# Shaping a minibinder against heat shock protein 70

A tyrosine on a target loop sits at the heart of this site, with strands on one side and a run of charged residues on the other. The target is heat shock protein 70 from Panagrolaimus sp. ES5, possibly just one domain, and the binder has 74 residues. All structures and binding outcomes here are computed, not measured.

Target: ANGAAILAAHLSKSFDTSIQNIRLLDVIPRSLGTDLYQSKKDKNGYYNIVAKRNTSFPFELKSECTTLYANQDEMEFVVYEGDEEEVTKNKKLGNFTLMNILPGRQGIPKIEINFRVDENAILTVSAVDKRNGSSESLQIVSDKGRLTDAEIIQMSREIQSYPEEIVID

Starting binder: SEEIEELAREDGYIPETYEEFLAYMLAEMQIPDPENPTPEEREARRRPSIYFDPEDPENNRRLFERFRRRRARQ

Computed backbone of the complex, before any changes:
């Protein structure tokens, strides 16, 4: 069957009732974001919410960041779920590191952060250096619900051929 | 500017106006990096920063409001 044609017909019928109810059930229950820093002196980042709680999926939402130091060539992103204002009070879902950021003055690189949740509620967080296209991503998959901790994310990324032992720090 | 640069190095400084905030952010960008970073400073060099573009006033006003809110709670 043609999935796009079925979806289009379904959407045209749903203006009345049922599809809108289905879409309301498909929401992220808590906000999603990363930490970002305002100053070299900050001990903790602030919580940069990219997708607000109750956003219907599928979606793709973007944010921007830059380097904190001159000639910084890599950047670690920590992914959080929650609605606490202090970033460290939210649940850490995982982390990843963007490499090969083009060198430059502090604040010149433009890094695009993308949060995508597909129809299966799988979260993919990516970062791209807009100047050279370098990118990295993290996929978060849950078998007990919506989102999982970092160890399951690690398994999902590294298990293309072989299962890997979960490492907990 | 020299005054803002000194204030930018102090904990607890909260710019009162948008113009002071812009000067503060520019002064932060001018703080020299350490020549021989400690391991802790090397880890900090991997951190993502808020995006600040002096040519984007809508974004800069949003950052100012967030900055003030965060500092007021400390």
């Amino acid at each position: 069957a043609n999935g796009a044609a079925i979806l289009a017909a379904h959407l045209s019928k749903s203006f009345d009732t049922s599809i809108q109810n289905i879409r309301l059930l498909d929401v992220i229950p808590r906000s999603l974001g990363t930490d970002l820093y305002q100053s070299k002196k900050d001990k903790n980042g602030y919580y940069n919410i990219v997708a607000k709680r109750n956003t219907s999926f599928p979606f793709e939402l973007k944010s921007e960041c830059t380097t904190l130091y001159a000639n910084q060539d890599e950047m670690e992103f920590v992914v959080y779920e929650g609605d606490e204002e202090e970033v460290t009070k939210n649940k850490k879902l995982g982390n990843f590191t963007l490499m090969n950021i083009l060198p430059g003055r502090q604040g010149i690189p433009k890094i695009e952060i993308n949060f995508r949740v597909d129809e299966n509620a799988i979260l993919t967080v990516s970062a791209v250096d807009k100047r050279n296209g370098s990118s990295e991503s993290l996929q978060i998959v849950s078998d007990k619900g919506r989102l999982t901790d970092a160890e399951i994310i690690q398994m999902s990324r590294e298990i293309q051929s072989y299962p890997e032992e979960i490492v907990i720090d | 500017s020299e005054e803002i640069e000194e204030l930018a190095r102090e904990d607890g400084y909260i710019p009162e106006t948008y113009e002071e905030f812009l000067a503060y952010m520019l002064a932060e960008m001018q703080i020299p990096d350490p020549e021989n970073p400690t391991p802790e400073e090397r880890e900090a060099r991997r951190r993502p920063s808020i995006y600040f573009d002096p040519e984007d006033p809508e974004n800069n006003r949003r950052l100012f409001e967030r900055f003030r809110r965060r500092r007021a709670r400390q």

That tyrosine is the target's Tyr37. Each design mutates the best design so far and is compared with it.

## Tyrosine in place of Arg47

Is tyrosine in place of Arg47 good or bad for binding? Neither, by prediction, so arginine stays. Both loop residues rest against the target's Tyr37 and Leu68. Tyrosine loses arginine's hydrogen bond to the target's Asp42 backbone, which suggests that bond is dispensable.

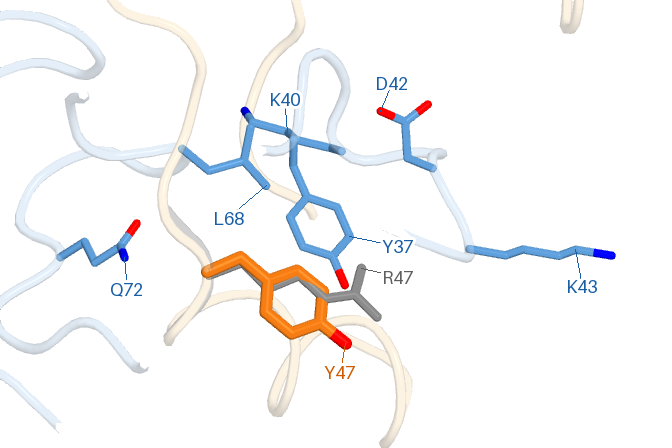
Tyrosine (orange) in place of Arg47 (gray), with target residues including Tyr37, Asp42 and Leu68 in blue. Each close-up shows one of several predicted models, with close polar atoms joined by dashes; the text counts only contacts that most of the models share.

## Glutamine in place of Glu10, asparagine in place of Arg46

Is glutamine in place of Glu10, with asparagine in place of Arg46, an upgrade? No, more of a predicted sidegrade, and neither is kept. Position 10 only grazes the target's Lys41 either way. Asparagine, in helix 3, gives up salt bridges to the target's Glu74 and Glu76 but retains backbone pairing with Glu76, which may matter more.

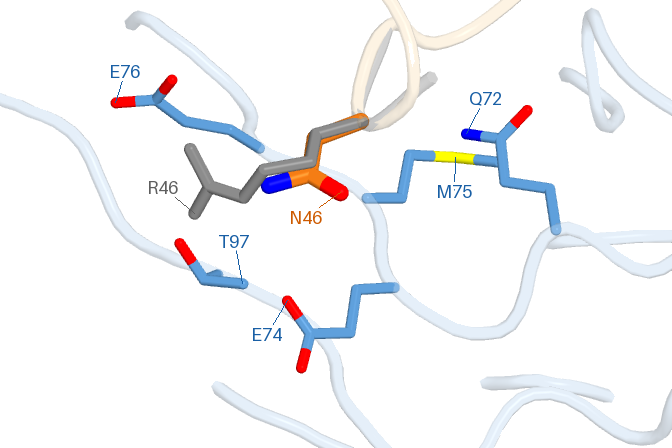
Asparagine in place of Arg46, with target Glu74, Glu76 and Thr97.

## Proline in place of Tyr51

Does proline in place of Tyr51 leave binding better or worse? Better, as modelled, and proline is carried forward. This loop position still touches the target's Glu64 and Cys65, though no longer Thr66 or Lys110. Proline's ring restricts the backbone and may steady the loop in its bound shape.

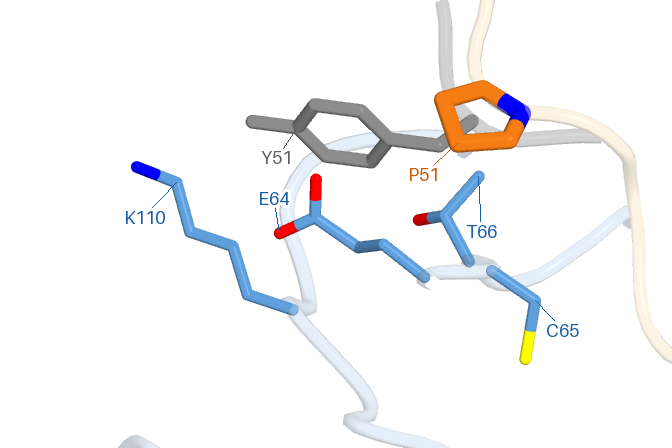
Proline in place of Tyr51, with target Glu64, Cys65, Thr66 and Lys110.

## Leucine in place of Pro51, lysine in place of Phe67

Does leucine in place of Pro51, with lysine in place of Phe67, leave binding unchanged? No, predicted binding goes down, and both are dropped. Leucine leaves the target's Glu64 and Cys65 for Thr66. Lysine, in helix 4, trades contact with the target's Gln38 for a salt bridge to Asp42. A looser loop could be responsible, but so could the lysine.

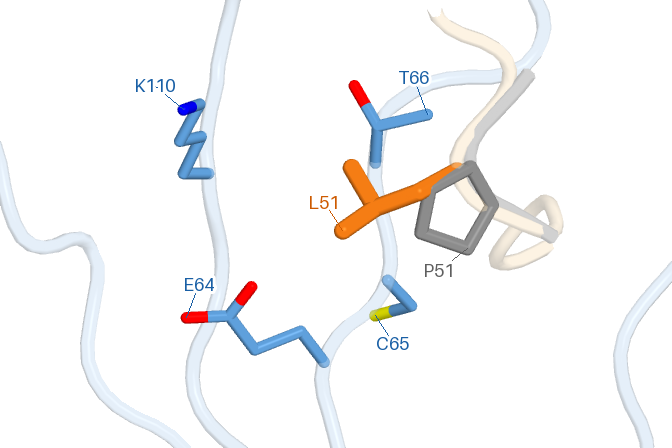
Leucine in place of Pro51, with target Glu64, Cys65 and Thr66.

## Alanine in place of Ser49

Is binding gained or reduced with alanine in place of Ser49? Gained, in the prediction, and alanine is kept. The loop loses serine's hydrogen bond to the target's Tyr37 backbone, but still pairs with Thr66 and touches Leu68. A small nonpolar group may suit this spot, since burying a hydroxyl means stripping away its water.

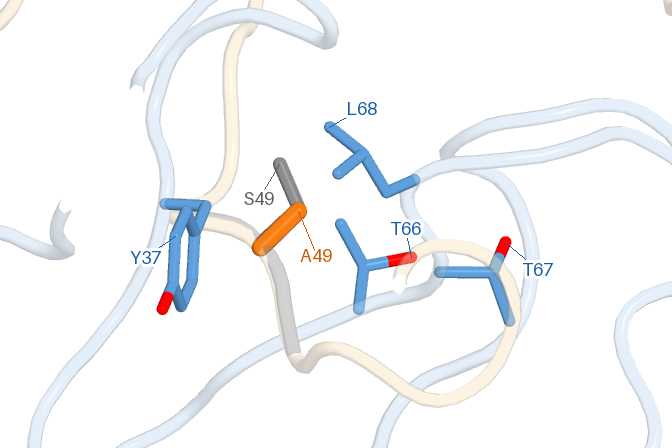
Alanine in place of Ser49, with target Tyr37, Thr66 and Leu68.

## Tyrosine in place of Leu63

With tyrosine in place of Leu63, does the binder hold on any differently? Yes, it is predicted to lose hold, so leucine stays. Leucine, in helix 4, brushes the target's Gln38, while tyrosine finds no stable partner. Distant backbone bonds to the target's Lys41 also vanish, hinting that the larger ring shifts how the binder sits.

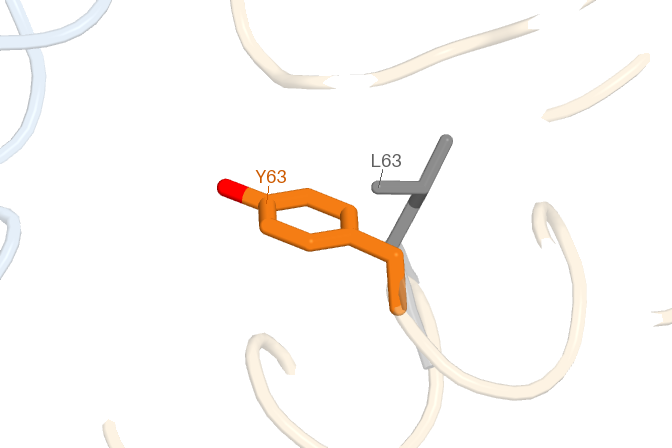
Tyrosine in place of Leu63, with the old binder overlaid on the new pose and no target residue near enough to draw.

## Asparagine in place of Pro48

Is asparagine in place of Pro48 good or bad for binding? Very bad, by prediction, and proline stays. This loop proline nestles among the target's Leu36, Cys65, Met75 and Phe77 and pairs with the Tyr37 backbone. With asparagine, no reliable bound arrangement emerges. A flexible polar residue probably cannot replace a rigid ring in this hydrophobic pocket.

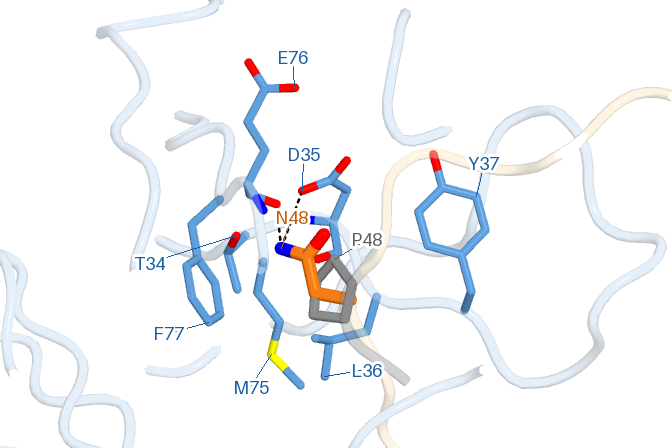
Asparagine in place of Pro48, with target Leu36, Tyr37, Met75 and Phe77.

## Leucine in place of Arg47

Is leucine in place of Arg47 an upgrade? No, a large predicted downgrade, so it is discarded. Leucine still touches the target's Tyr37 and Leu68. It loses the bond to the target's Asp42, but tyrosine did so harmlessly. The binder's Glu28 and Asp33 also let go of the target's Lys40. Perhaps position 47 needs a long side chain with a flat end, though its own contacts do not explain the difference.

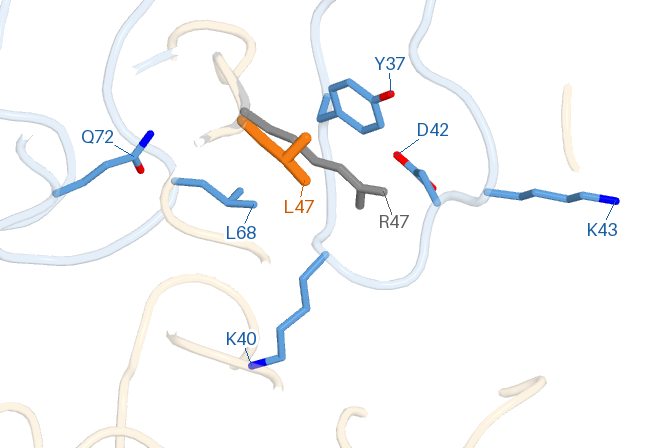
Leucine in place of Arg47, with target Tyr37, Lys40, Asp42 and Leu68.

## Lysine in place of Arg9

Does lysine in place of Arg9 leave binding better or worse? Neither; modelled binding looks about equal, and arginine remains. Both are long, positive residues that merely skim the target's Lys41 from helix 1.

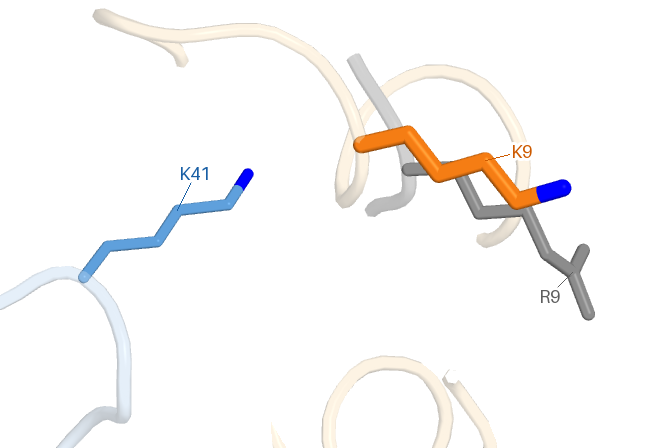
Lysine in place of Arg9, with target Lys41.

## Tryptophan in place of Arg66

Does tryptophan in place of Arg66 leave binding unchanged? No, computed binding goes down, and arginine stays. Both lie against the target's Tyr46, but the binder's Ala8 and Glu10 lose their backbone bonds to the target's Lys41. A bulky ring on helix 4 may nudge the binder out of position.

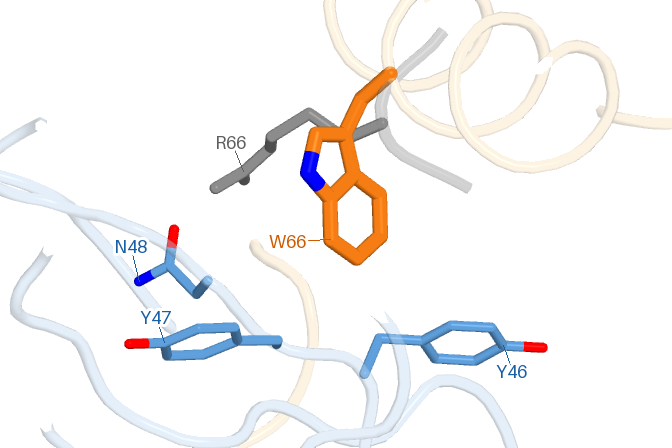
Tryptophan in place of Arg66, with target Tyr46, Tyr47 and Asn48 and the old binder overlaid on the new pose.

## Proline in place of Asp11, alanine in place of Met29

Is binding gained or reduced with proline in place of Asp11 and alanine in place of Met29? A gain is predicted, and both are kept. Proline brushes the target's Lys41, where aspartate had no lasting contact, and alanine in helix 2 largely gives up methionine's contact with the target's Gln106. The binder's Tyr24 and Glu28 gain contacts with the target's Lys41 and Lys40, respectively. Proline may stiffen its loop, but neither mutation can be credited alone.

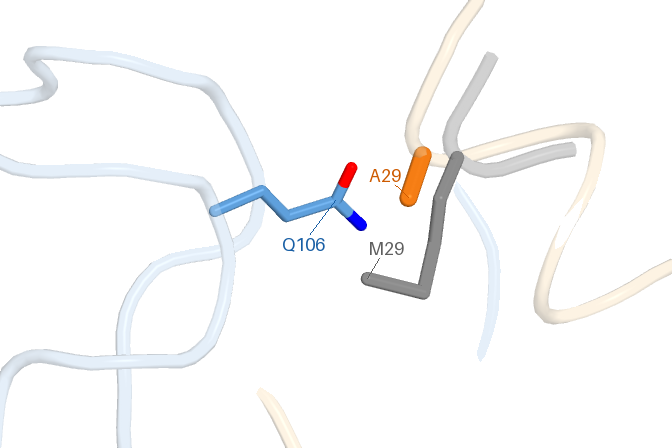
Alanine in place of Met29, with target Gln106.

## Glutamate in place of Met25, isoleucine in place of Asp33

With glutamate in place of Met25 and isoleucine in place of Asp33, does the binder hold on any differently? Yes, its predicted hold is far weaker, and both are dropped. Glutamate, in helix 2, mostly loses methionine's contact with the target's Gln38. Isoleucine leans on the target's Tyr69 but removes a loop charge near Lys40. Either change could be costly.

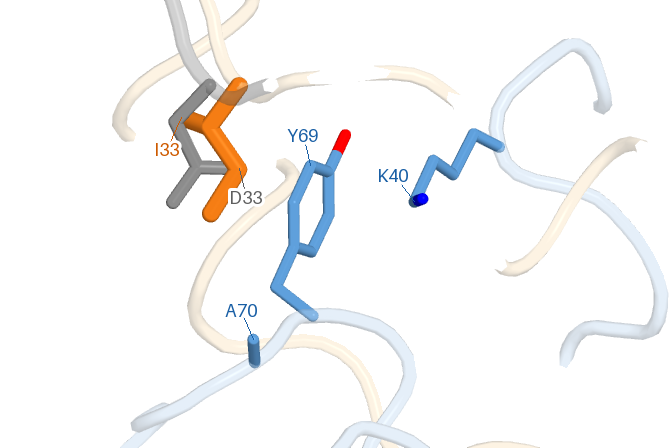
Isoleucine in place of Asp33, with target Lys40, Tyr69 and Ala70.

## Glutamate in place of Leu63

Is glutamate in place of Leu63 good or bad for binding? Very bad, as modelled, so leucine stays again. Instead of brushing the target's Gln38, this position now puts a negative charge near the target's Glu64. Repulsion plausibly contributes, but uncharged tyrosine also lost ground, so leucine's fit probably matters too.

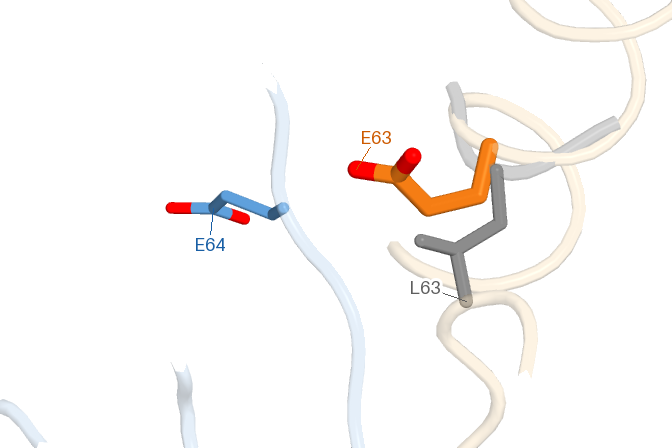
Glutamate in place of Leu63, with target Glu64 and the old binder overlaid on the new pose.

## Phenylalanine in place of Tyr24, arginine in place of Met25

Is phenylalanine in place of Tyr24, with arginine in place of Met25, an upgrade? Yes, a predicted upgrade, and both helix 2 mutations are carried forward. Phenylalanine loses a hydrogen bond to the target's Ser39 but stays against Lys41. Arginine preserves contact with the target's Gln38 and adds a hydrogen bond to its backbone. That bond may help, though the two mutations are not tested separately.

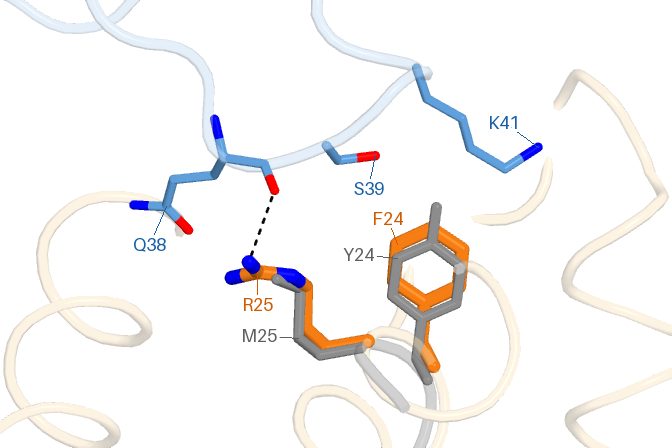
Phenylalanine in place of Tyr24 and arginine in place of Met25, with target Gln38, Ser39 and Lys41.

## Methionine in place of Arg45

Does methionine in place of Arg45 leave binding better or worse? Neither, by prediction, so arginine remains. Both helix 3 residues lie along the target's Tyr69 and bond through their backbone to Gln72. A long side chain seems sufficient, charged or not.

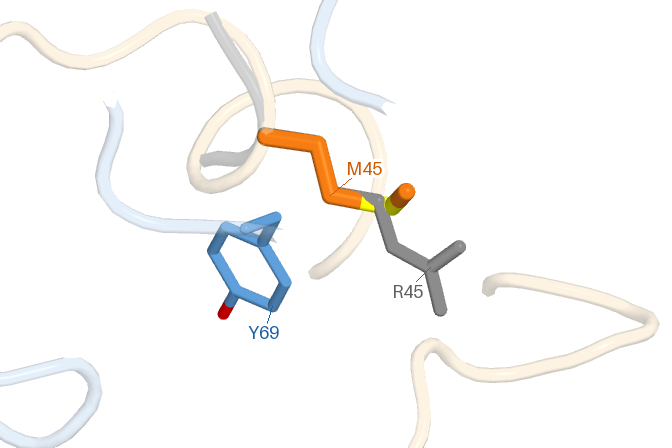
Methionine in place of Arg45, with target Tyr69.

## Tryptophan in place of Ile50, tyrosine in place of Arg66

Does tryptophan in place of Ile50, with tyrosine in place of Arg66, leave binding unchanged? No, predicted binding falls sharply, and neither is kept. Tryptophan retains the loop's contacts with the target's Leu36 and Tyr37 and reaches Tyr46, Tyr47 and Asn48. Tyrosine preserves arginine's contacts. Meanwhile, the binder's Arg25 and Leu63 lose contacts with the target's Gln38. Crowding by either ring is a possible cause.

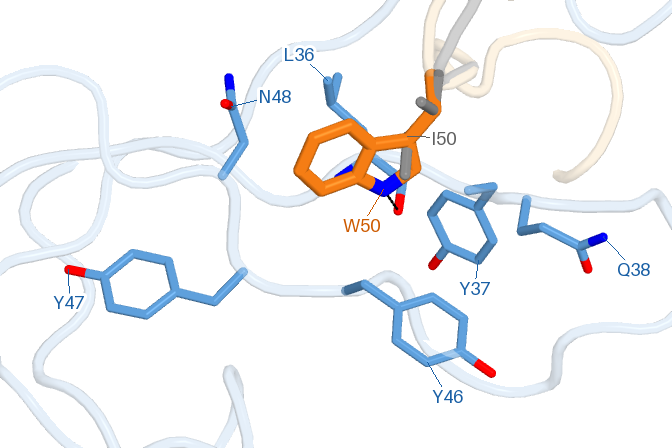
Tryptophan in place of Ile50, with target Leu36, Tyr37, Gln38 and Tyr46.

## Isoleucine in place of Arg46, glutamine in place of Phe67

Is binding gained or reduced with isoleucine in place of Arg46 and glutamine in place of Phe67? Greatly reduced, in the prediction, and both are dropped. Isoleucine forfeits the salt bridges to the target's Glu74 and Glu76, but asparagine did so without harm. A branched, nonpolar group may suit that acidic surface poorly. Alternatively, phenylalanine may support the binder's fold, since position 67 hardly meets the target either way.

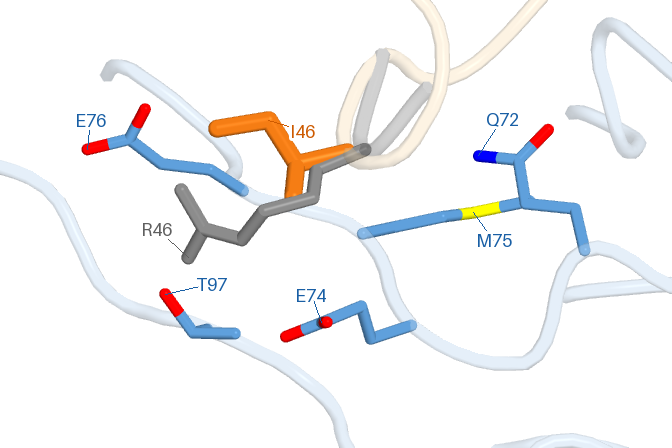
Isoleucine in place of Arg46, with target Glu74, Glu76 and Thr97.

## What this target wants

The best design overall has proline in place of Asp11 and Tyr51, phenylalanine in place of Tyr24, arginine in place of Met25, and alanine in place of Met29 and Ser49. It is predicted to bind far better than the start, with a confidently modelled interface.

Final binder: SEEIEELAREPGYIPETYEEFLAFRLAEAQIPDPENPTPEEREARRRPAIPFDPEDPENNRRLFERFRRRRARQ

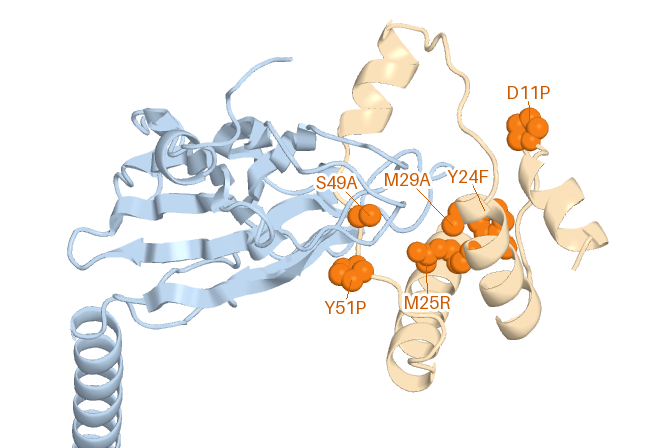
The final complex, with the target pale blue, the binder pale orange and side chains that differ from the start as orange spheres.

The predictions favor a compact binder loop that pairs with the backbones of the target's Tyr37 and Thr66. Binder Pro48 fills the hydrophobic pocket, followed by a small alanine, a medium-sized isoleucine and another proline. Position 47 accepts arginine or tyrosine, position 45 arginine or methionine, and position 46 arginine or asparagine.

Around this core, they favor the binder's Phe24 and Arg25 together against the target's Gln38 to Lys41 loop, and Pro11 together with Ala29. In helix 4, they favor keeping Leu63 near the target's Gln38 and Arg66 against its Tyr46.

The predictions warn against asparagine at binder position 48, leucine at 47, tyrosine or glutamate at 63, and tryptophan at 66. Tryptophan at 50, glutamate at 25, isoleucine at 33 or 46, leucine at 51 and polar residues at 67 are suspect, but appear only in paired mutations. Overall, they favor a close fit over added bulk.